The target was the F0F1 ATP synthase epsilon subunit from Micrococcales.

Target sequence: MAAVLNVEVVSRESVVWQGEAKYVRARTAAGDIGVMAGHQPTLALLSEDGELVIDPVDGERKTARLHEGFLTVSNNRVVIAAKSADI

Starting antibody Fv, numbered sequentially along each chain: VH: EVQLQQSGPELVKPGASVKISCKASGYTFSDYAMNWVKQSHGKNLEWIGLIIPFFDFPRYNQKFKGKATLTVDKSSRTAYMELLSLTSEDSAVYYCARISFGQVVVDVWGAGTTVTVSS VL: DIQMTQTTSSLSASLGDRVTISCRASQDIQNNLHWYQQKPDGTVNLLIFYSNKLQSGVPSRFSGSGSGTDYSLTISNLEQEDIATYFCQQFNGFEMTFGGGTKLEIK

A model of the two together, with the target as the first chain:
Amino acid sequence: MAAVLNVEVVSRESVVWQGEAKYVRARTAAGDIGVMAGHQPTLALLSEDGELVIDPVDGERKTARLHEGFLTVSNNRVVIAAKSADI
Amino acid sequence: EVQLQQSGPELVKPGASVKISCKASGYTFSDYAMNWVKQSHGKNLEWIGLIIPFFDFPRYNQKFKGKATLTVDKSSRTAYMELLSLTSEDSAVYYCARISFGQVVVDVWGAGTTVTVSS
Amino acid sequence: DIQMTQTTSSLSASLGDRVTISCRASQDIQNNLHWYQQKPDGTVNLLIFYSNKLQSGVPSRFSGSGSGTDYSLTISNLEQEDIATYFCQQFNGFEMTFGGGTKLEIK
């Protein structure tokens, strides 16, 4: 089996989405970050208002707007924490 | 000369709360988030939580939810941790430590704040 | 959860010795392993990041190695100021996870 990302999108109140994904893209202050399995450890400050794209292993691409947050990846675990996320 | 200046030692009674501070200087405050770490018995290190200064957006170790509250005052470049409902198990040294956005590296620690809970 | 193990809690060595401190992760952490020195006064300094990268200002007698689950910190030519407790650390998401520490004493 190909390695996958374990993704969690959280708001202040709850887990908004979690699942396995092939790819995640988010907008940072320095530009877009694209994450696939094997991505180096990263902590990224997301832009104040920006697009999040998730390609789940099963299902259609998910697109959301994030408002204030950050993304961390390590060991194929991606955590995206935002004050609000419209998925 | 990056510095994280922590407030002085605290001697407090069980059931009380305490708020300790971590003042940052010598760097661009917005380029880093602030971690808090507990050291029990001079040995065991436990991560308490992380706060992003400009979003007032704390994330906690589940073990410390309800015990610790992380805040920041952006204008004074100071991070705070409040500990609630203190017991003897909260007696420890507490550190603040910064982590850069971009790389996942914690490169500067405060000197620590000793909290002693005694009756 | 990823557990970090430093099986040696205390280690004695002589000045000038070469000392190796070990750290094991419960799973592959892909070189996401960092080393800290805690001096007796409580001061904590980053020594090594990402397994083998030396932090600025740290003496070159410190080095790191390892991959996968097994990592080591080596101090060559041990000096008096190296009396400290050494912690390994990795990130699980944004959580810091620490080894139990290895206290280094000079004979």

All structures and binding effects here were computed with a model, and none was measured.

The first step, VH F101L in CDR-H3, was computed to be unfavorable. Phenylalanine had rested against target L43 and L45, whereas leucine reached only L43. VH F54 picked up L45, but VH F55 lost its backbone hydrogen bond to target K83. Spanning both target leucines probably took the larger ring, and the starting design remained the current lead.

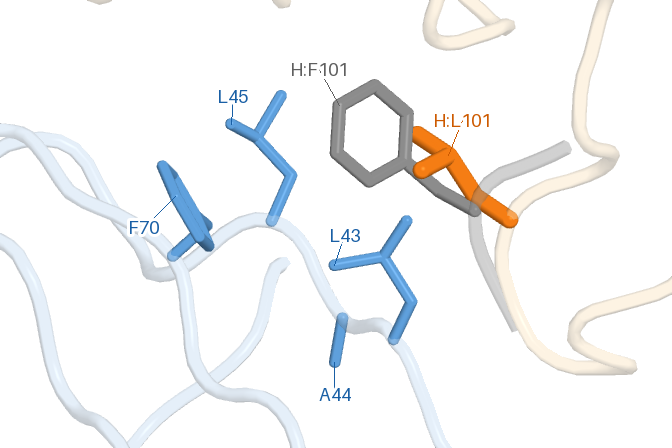
VH F101L beside target L43, A44, L45 and F70, with the old side chain gray, the new one orange and the target blue. Throughout, dashed lines are the polar contacts of just the one model drawn; the text goes by what most predictions agree on, which may be fewer bonds.

VL I29N, in CDR-L1, gave a predicted loss. Both side chains only grazed target N75, so the direct contact explained little. Contacts were rearranged around CDR-H2, where the backbone bond from VH F55 to target K83 disappeared. The isoleucine may have supported its own loop in a way that a polar residue could not.

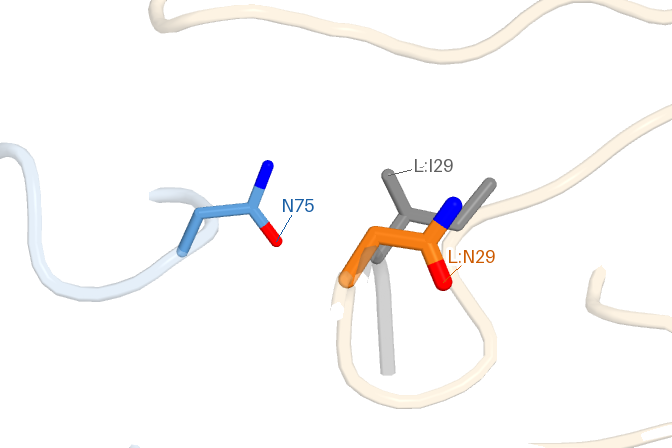
VL I29N with target N75.

For VL G93T in CDR-L3, the predicted effect was strongly negative. Glycine had lain just within reach of target T72, S74 and R77, and the threonine variant could not be placed reliably. A branched side chain may have crowded that surface, or the loop may have needed backbone angles that come easily only to glycine.

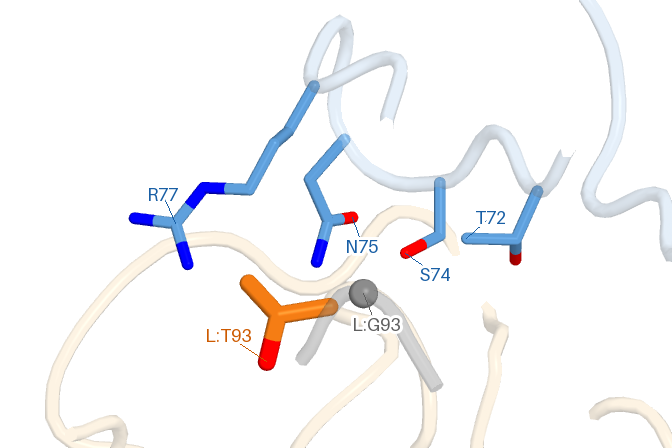
VL G93T laid onto the earlier design's pose, with target T72, S74, N75 and R77.

Next came VH R59K in CDR-H2, which was predicted to be harmful. Arginine had lain against target F70, while the lysine variant had no dependable binding pose. The charge was unchanged, which suggested a role for arginine's reach or its flat guanidinium group, a good partner for aromatic rings.

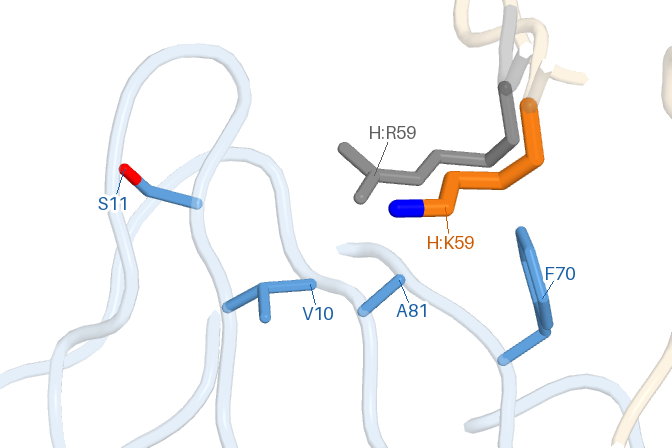
VH R59K near target V10, S11, F70 and A81.

VL Y50I, in CDR-L2, was computed to be favorable. Tyrosine had touched target P41, but isoleucine made no lasting contact with the target. Elsewhere, VL F94 gained contacts with target L43 and A81, while VL N92 lost its hydrogen bond to target R77. Removing the bulky ring may have let the Fv settle better onto the hydrophobic strands, an indirect benefit. This variant became the current lead.

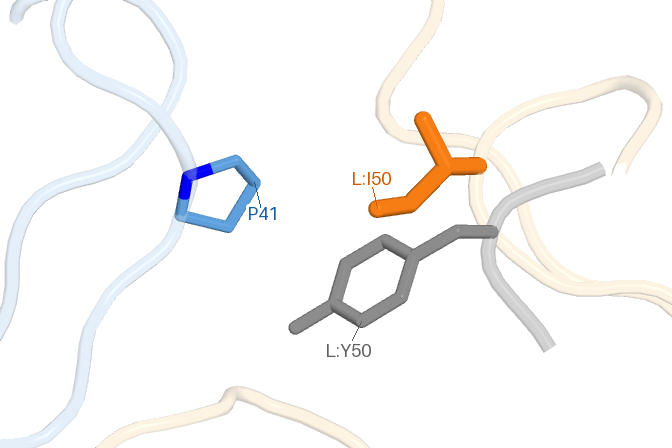
VL Y50I with target P41.

A large predicted loss followed from VH F57I in CDR-H2. The ring had covered target F70, A81, A82 and K83. Isoleucine kept F70 and K83 but missed the alanines, and the contact between VL F94 and target L43 also went. Alanines leave a shallow surface that a broad ring can cover, so hydrophobicity alone was apparently insufficient.

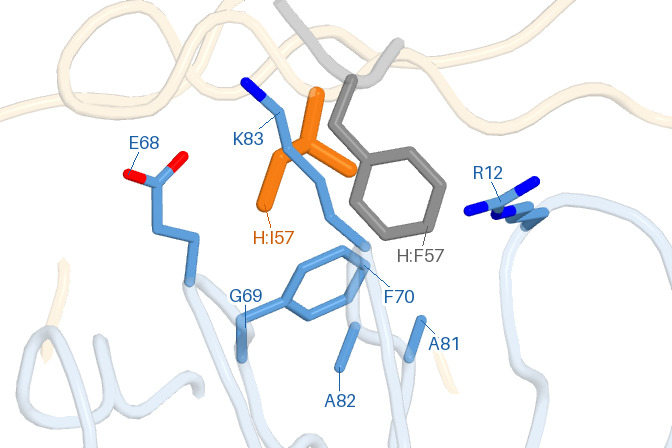
VH F57I among target F70, A81, A82 and K83.

VL F94Q, in CDR-L3, was predicted to be very harmful. Phenylalanine had occupied a largely nonpolar patch formed by target L43, F70, L71, T72, V79 and A81. Glutamine hydrogen-bonded to T72 and the backbone of R77 and stayed against V79, but the pose shifted and VH I99 came away from target L43. The new polar bonds seemed a poor exchange for the buried ring.

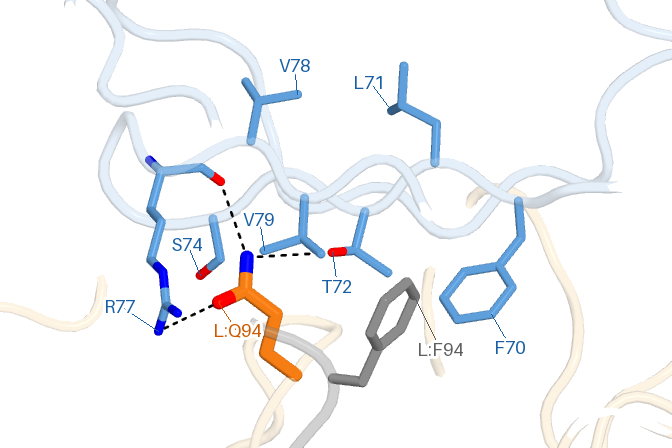
VL F94Q with target F70, L71, T72, R77 and V79.

The predicted effect of VH F101R was strongly negative. The phenylalanine contacts with target L43 and L45 gave way to an uncertain pose. Two leucines offer nothing to compensate a buried charge. Taken with the earlier leucine substitution, this suggested that the position needed both size and nonpolar character.

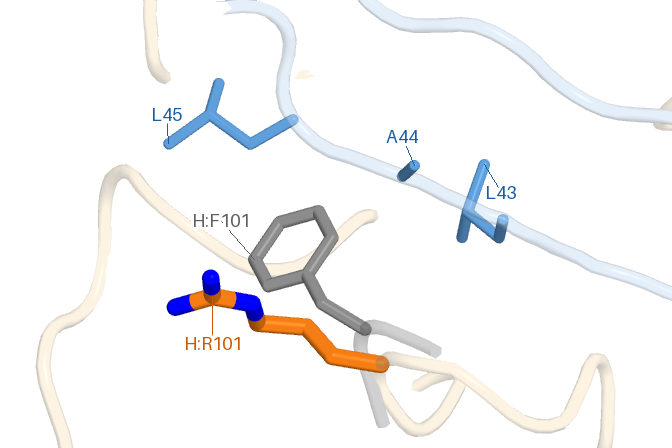
VH F101R beside target L43, A44 and L45.

VL I29P was computed to be highly unfavorable. In the current lead, isoleucine sat against target N75, whereas proline held no stable target contact. More distant contacts went too, including VH F57 with target K83 and VH I99 with target L43. Proline restricts the backbone and may have reshaped CDR-L1 enough to disturb the wider fit.

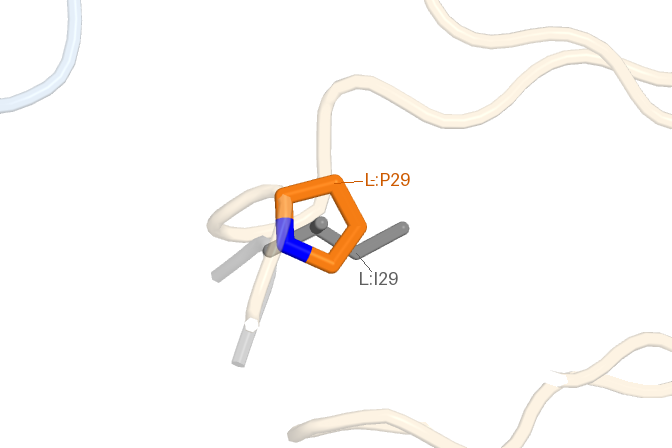
VL I29P with the old binder laid onto the new pose, and no target residue near enough to be drawn.

The next step, VL F94N, produced a large predicted loss. With asparagine replacing the ring that had covered the patch around target F70 and V79, no reliable pose emerged. Like glutamine, this smaller amide was presumably a poor match for a hydrophobic surface.

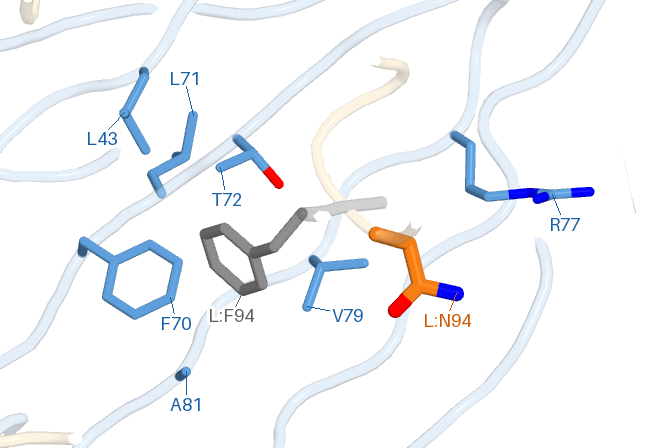
VL F94N with target L43, F70, T72, V79 and A81.

VH F55Y, in CDR-H2, brought a large predicted gain. Phenylalanine had contacted target L45, E68 and G69. Tyrosine kept L45 and E68, added E48, and hydrogen-bonded to the backbones of L46 and E48, while its own backbone bonded to target K83. The site paired a hydrophobic surface with exposed loop backbone, so the added hydroxyl most likely found polar partners while the ring stayed in place. The current lead now carried both VL Y50I and VH F55Y.

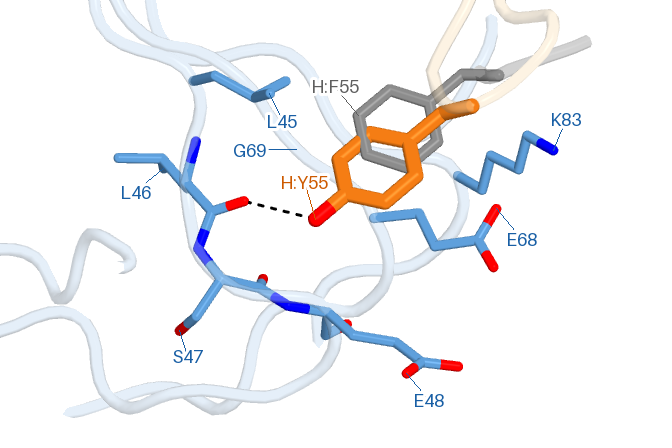
VH F55Y with target L45, L46, E48, E68 and K83.

At the same position, VH Y55V was predicted to be very harmful. Valine made none of tyrosine's hydrogen bonds and only brushed target L45, G69 and K83. The pose moved, breaking the bond from VH R59 to the backbone of target R12 and the salt bridge between VH K65 and target E13. Valine was probably too short to fill the site.

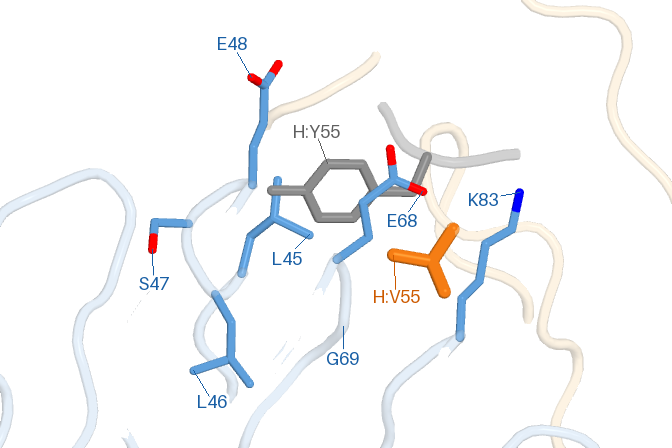
VH Y55V with target L45, L46, E48, G69 and K83.

For VL I29V, the predicted effect was strongly negative. The contact with target N75 became marginal, although VL D28 and Q30 formed new hydrogen bonds with that residue. VH I99 lost target L43, and VL D1 lost its salt bridge to target R77. These changes did not clearly explain so large a cost for one methyl group, but all three replacements were consistent with isoleucine helping to position CDR-L1.

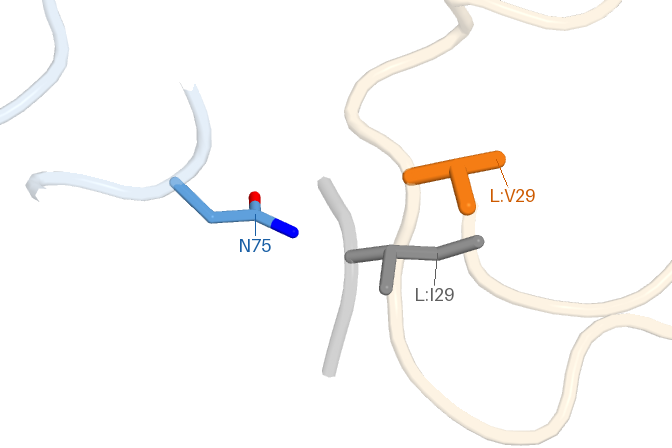
VL I29V with target N75.

VH Y55H was computed to be highly unfavorable. Tyrosine's ring contacts and its bonds to the backbones of target L46 and E48 were replaced by a pose too uncertain to interpret. Histidine is aromatic and can form hydrogen bonds, but it is shorter and more polar, so it probably could not both cover target L45 and reach the loop.

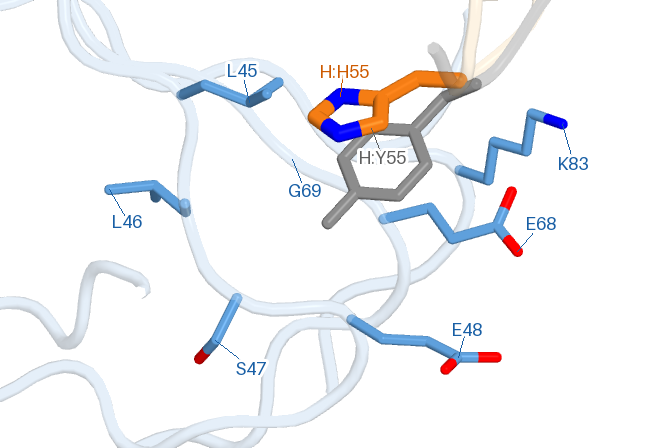
VH Y55H laid onto the earlier design's pose, with target L45, L46, E48, E68 and K83.

Shortening a CDR-H2 side chain with VH I52V gave a large predicted loss. Both residues touched target F70, so the local contact did not account for it. Elsewhere, VH I99 left target L43, VL D1 left target R77, and VL Q90 lost its hydrogen bond to target N75. A slightly looser fit against F70 may have been felt across the interface.

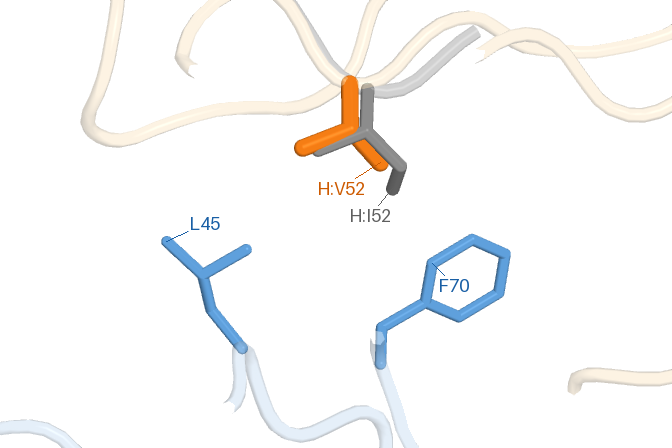
VH I52V beside target L45 and F70.

VH V104T, in CDR-H3, was predicted to be harmful. Valine had contacted target P41, T42 and L43, and threonine kept only the latter two. The hydrogen bond from VL N32 to target N75 was among the losses elsewhere. The two side chains have nearly the same shape, so the hydroxyl was probably less suited than a methyl to the nonpolar proline ring.

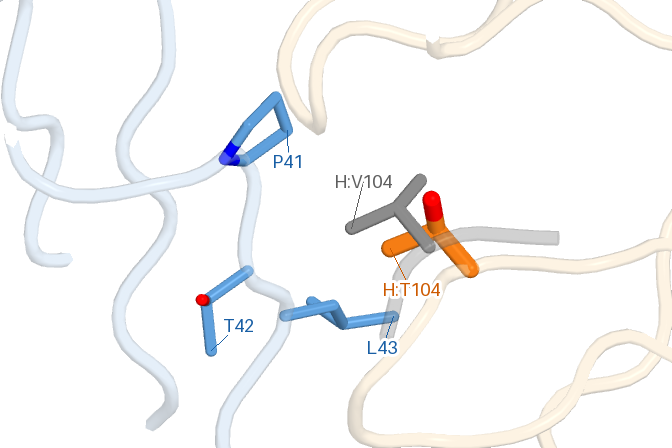
VH V104T with target P41, T42 and L43.

With VL F94L, the predicted effect was strongly negative. Leucine kept target V79 and touched R77, but gave up L43, F70, T72 and A81. VH R59 also lost target A81. Since a nonpolar replacement fared badly alongside the two amides, the breadth of the aromatic ring appeared to be what this patch required.

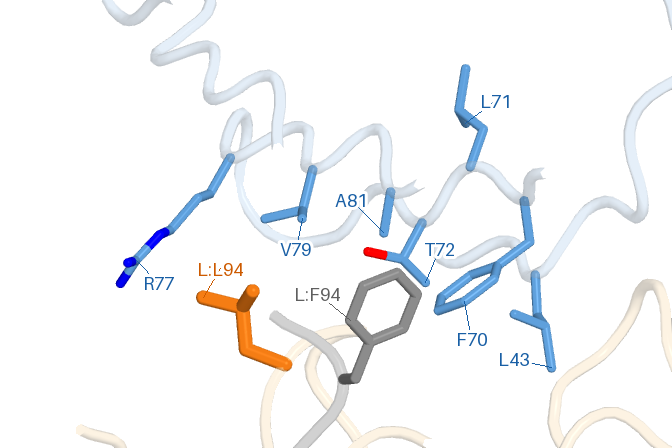
VL F94L with target L43, F70, T72, R77, V79 and A81.

The best design overall was therefore the starting Fv with VL Y50I and VH F55Y. Its interface was modelled with confidence, and its predicted binding was far better than that of the start.

Final sequence: VH: EVQLQQSGPELVKPGASVKISCKASGYTFSDYAMNWVKQSHGKNLEWIGLIIPFYDFPRYNQKFKGKATLTVDKSSRTAYMELLSLTSEDSAVYYCARISFGQVVVDVWGAGTTVTVSS VL: DIQMTQTTSSLSASLGDRVTISCRASQDIQNNLHWYQQKPDGTVNLLIFISNKLQSGVPSRFSGSGSGTDYSLTISNLEQEDIATYFCQQFNGFEMTFGGGTKLEIK

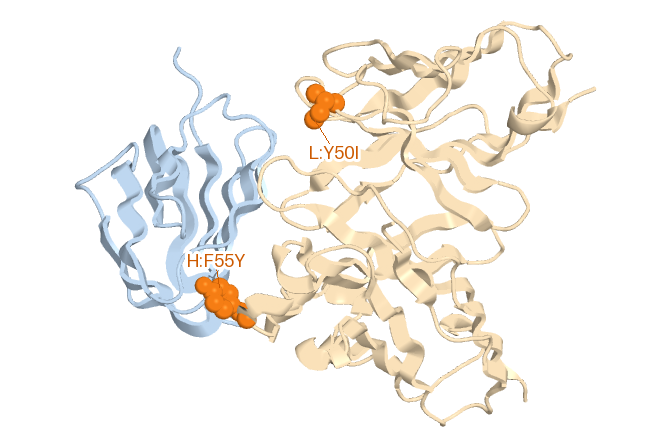
The whole final complex, with the target pale blue, the binder pale orange and the side chains changed from the start shown as orange spheres.

For this target, the predictions favored broad aromatic side chains over the hydrophobic strands: VL F94 across target L43, F70, V79 and A81, VH F57 across target F70 and A81 to K83, and VH F101 across target L43 and L45. At VH 55 they favored tyrosine, which could lie against target L45 while bonding to the backbones of L46 and E48.

Around those rings, the preferred residues were VH I52 and R59 at target F70, VH V104 at target P41, VL I29 near target N75, and glycine at VL 93. At VL 50, isoleucine was favored over tyrosine despite making no steady contact. The final model also held a backbone hydrogen bond between VH G102 and target L43, and salt bridges from VH K65 to target E13 and from VL D1 to target R77, though those binder positions were never varied.

The predictions argued against shrinking the aromatic anchors, placing polar or charged groups on the hydrophobic patch, adding bulk at VL 93, and assuming that a conservative swap such as isoleucine to valine or arginine to lysine would be harmless.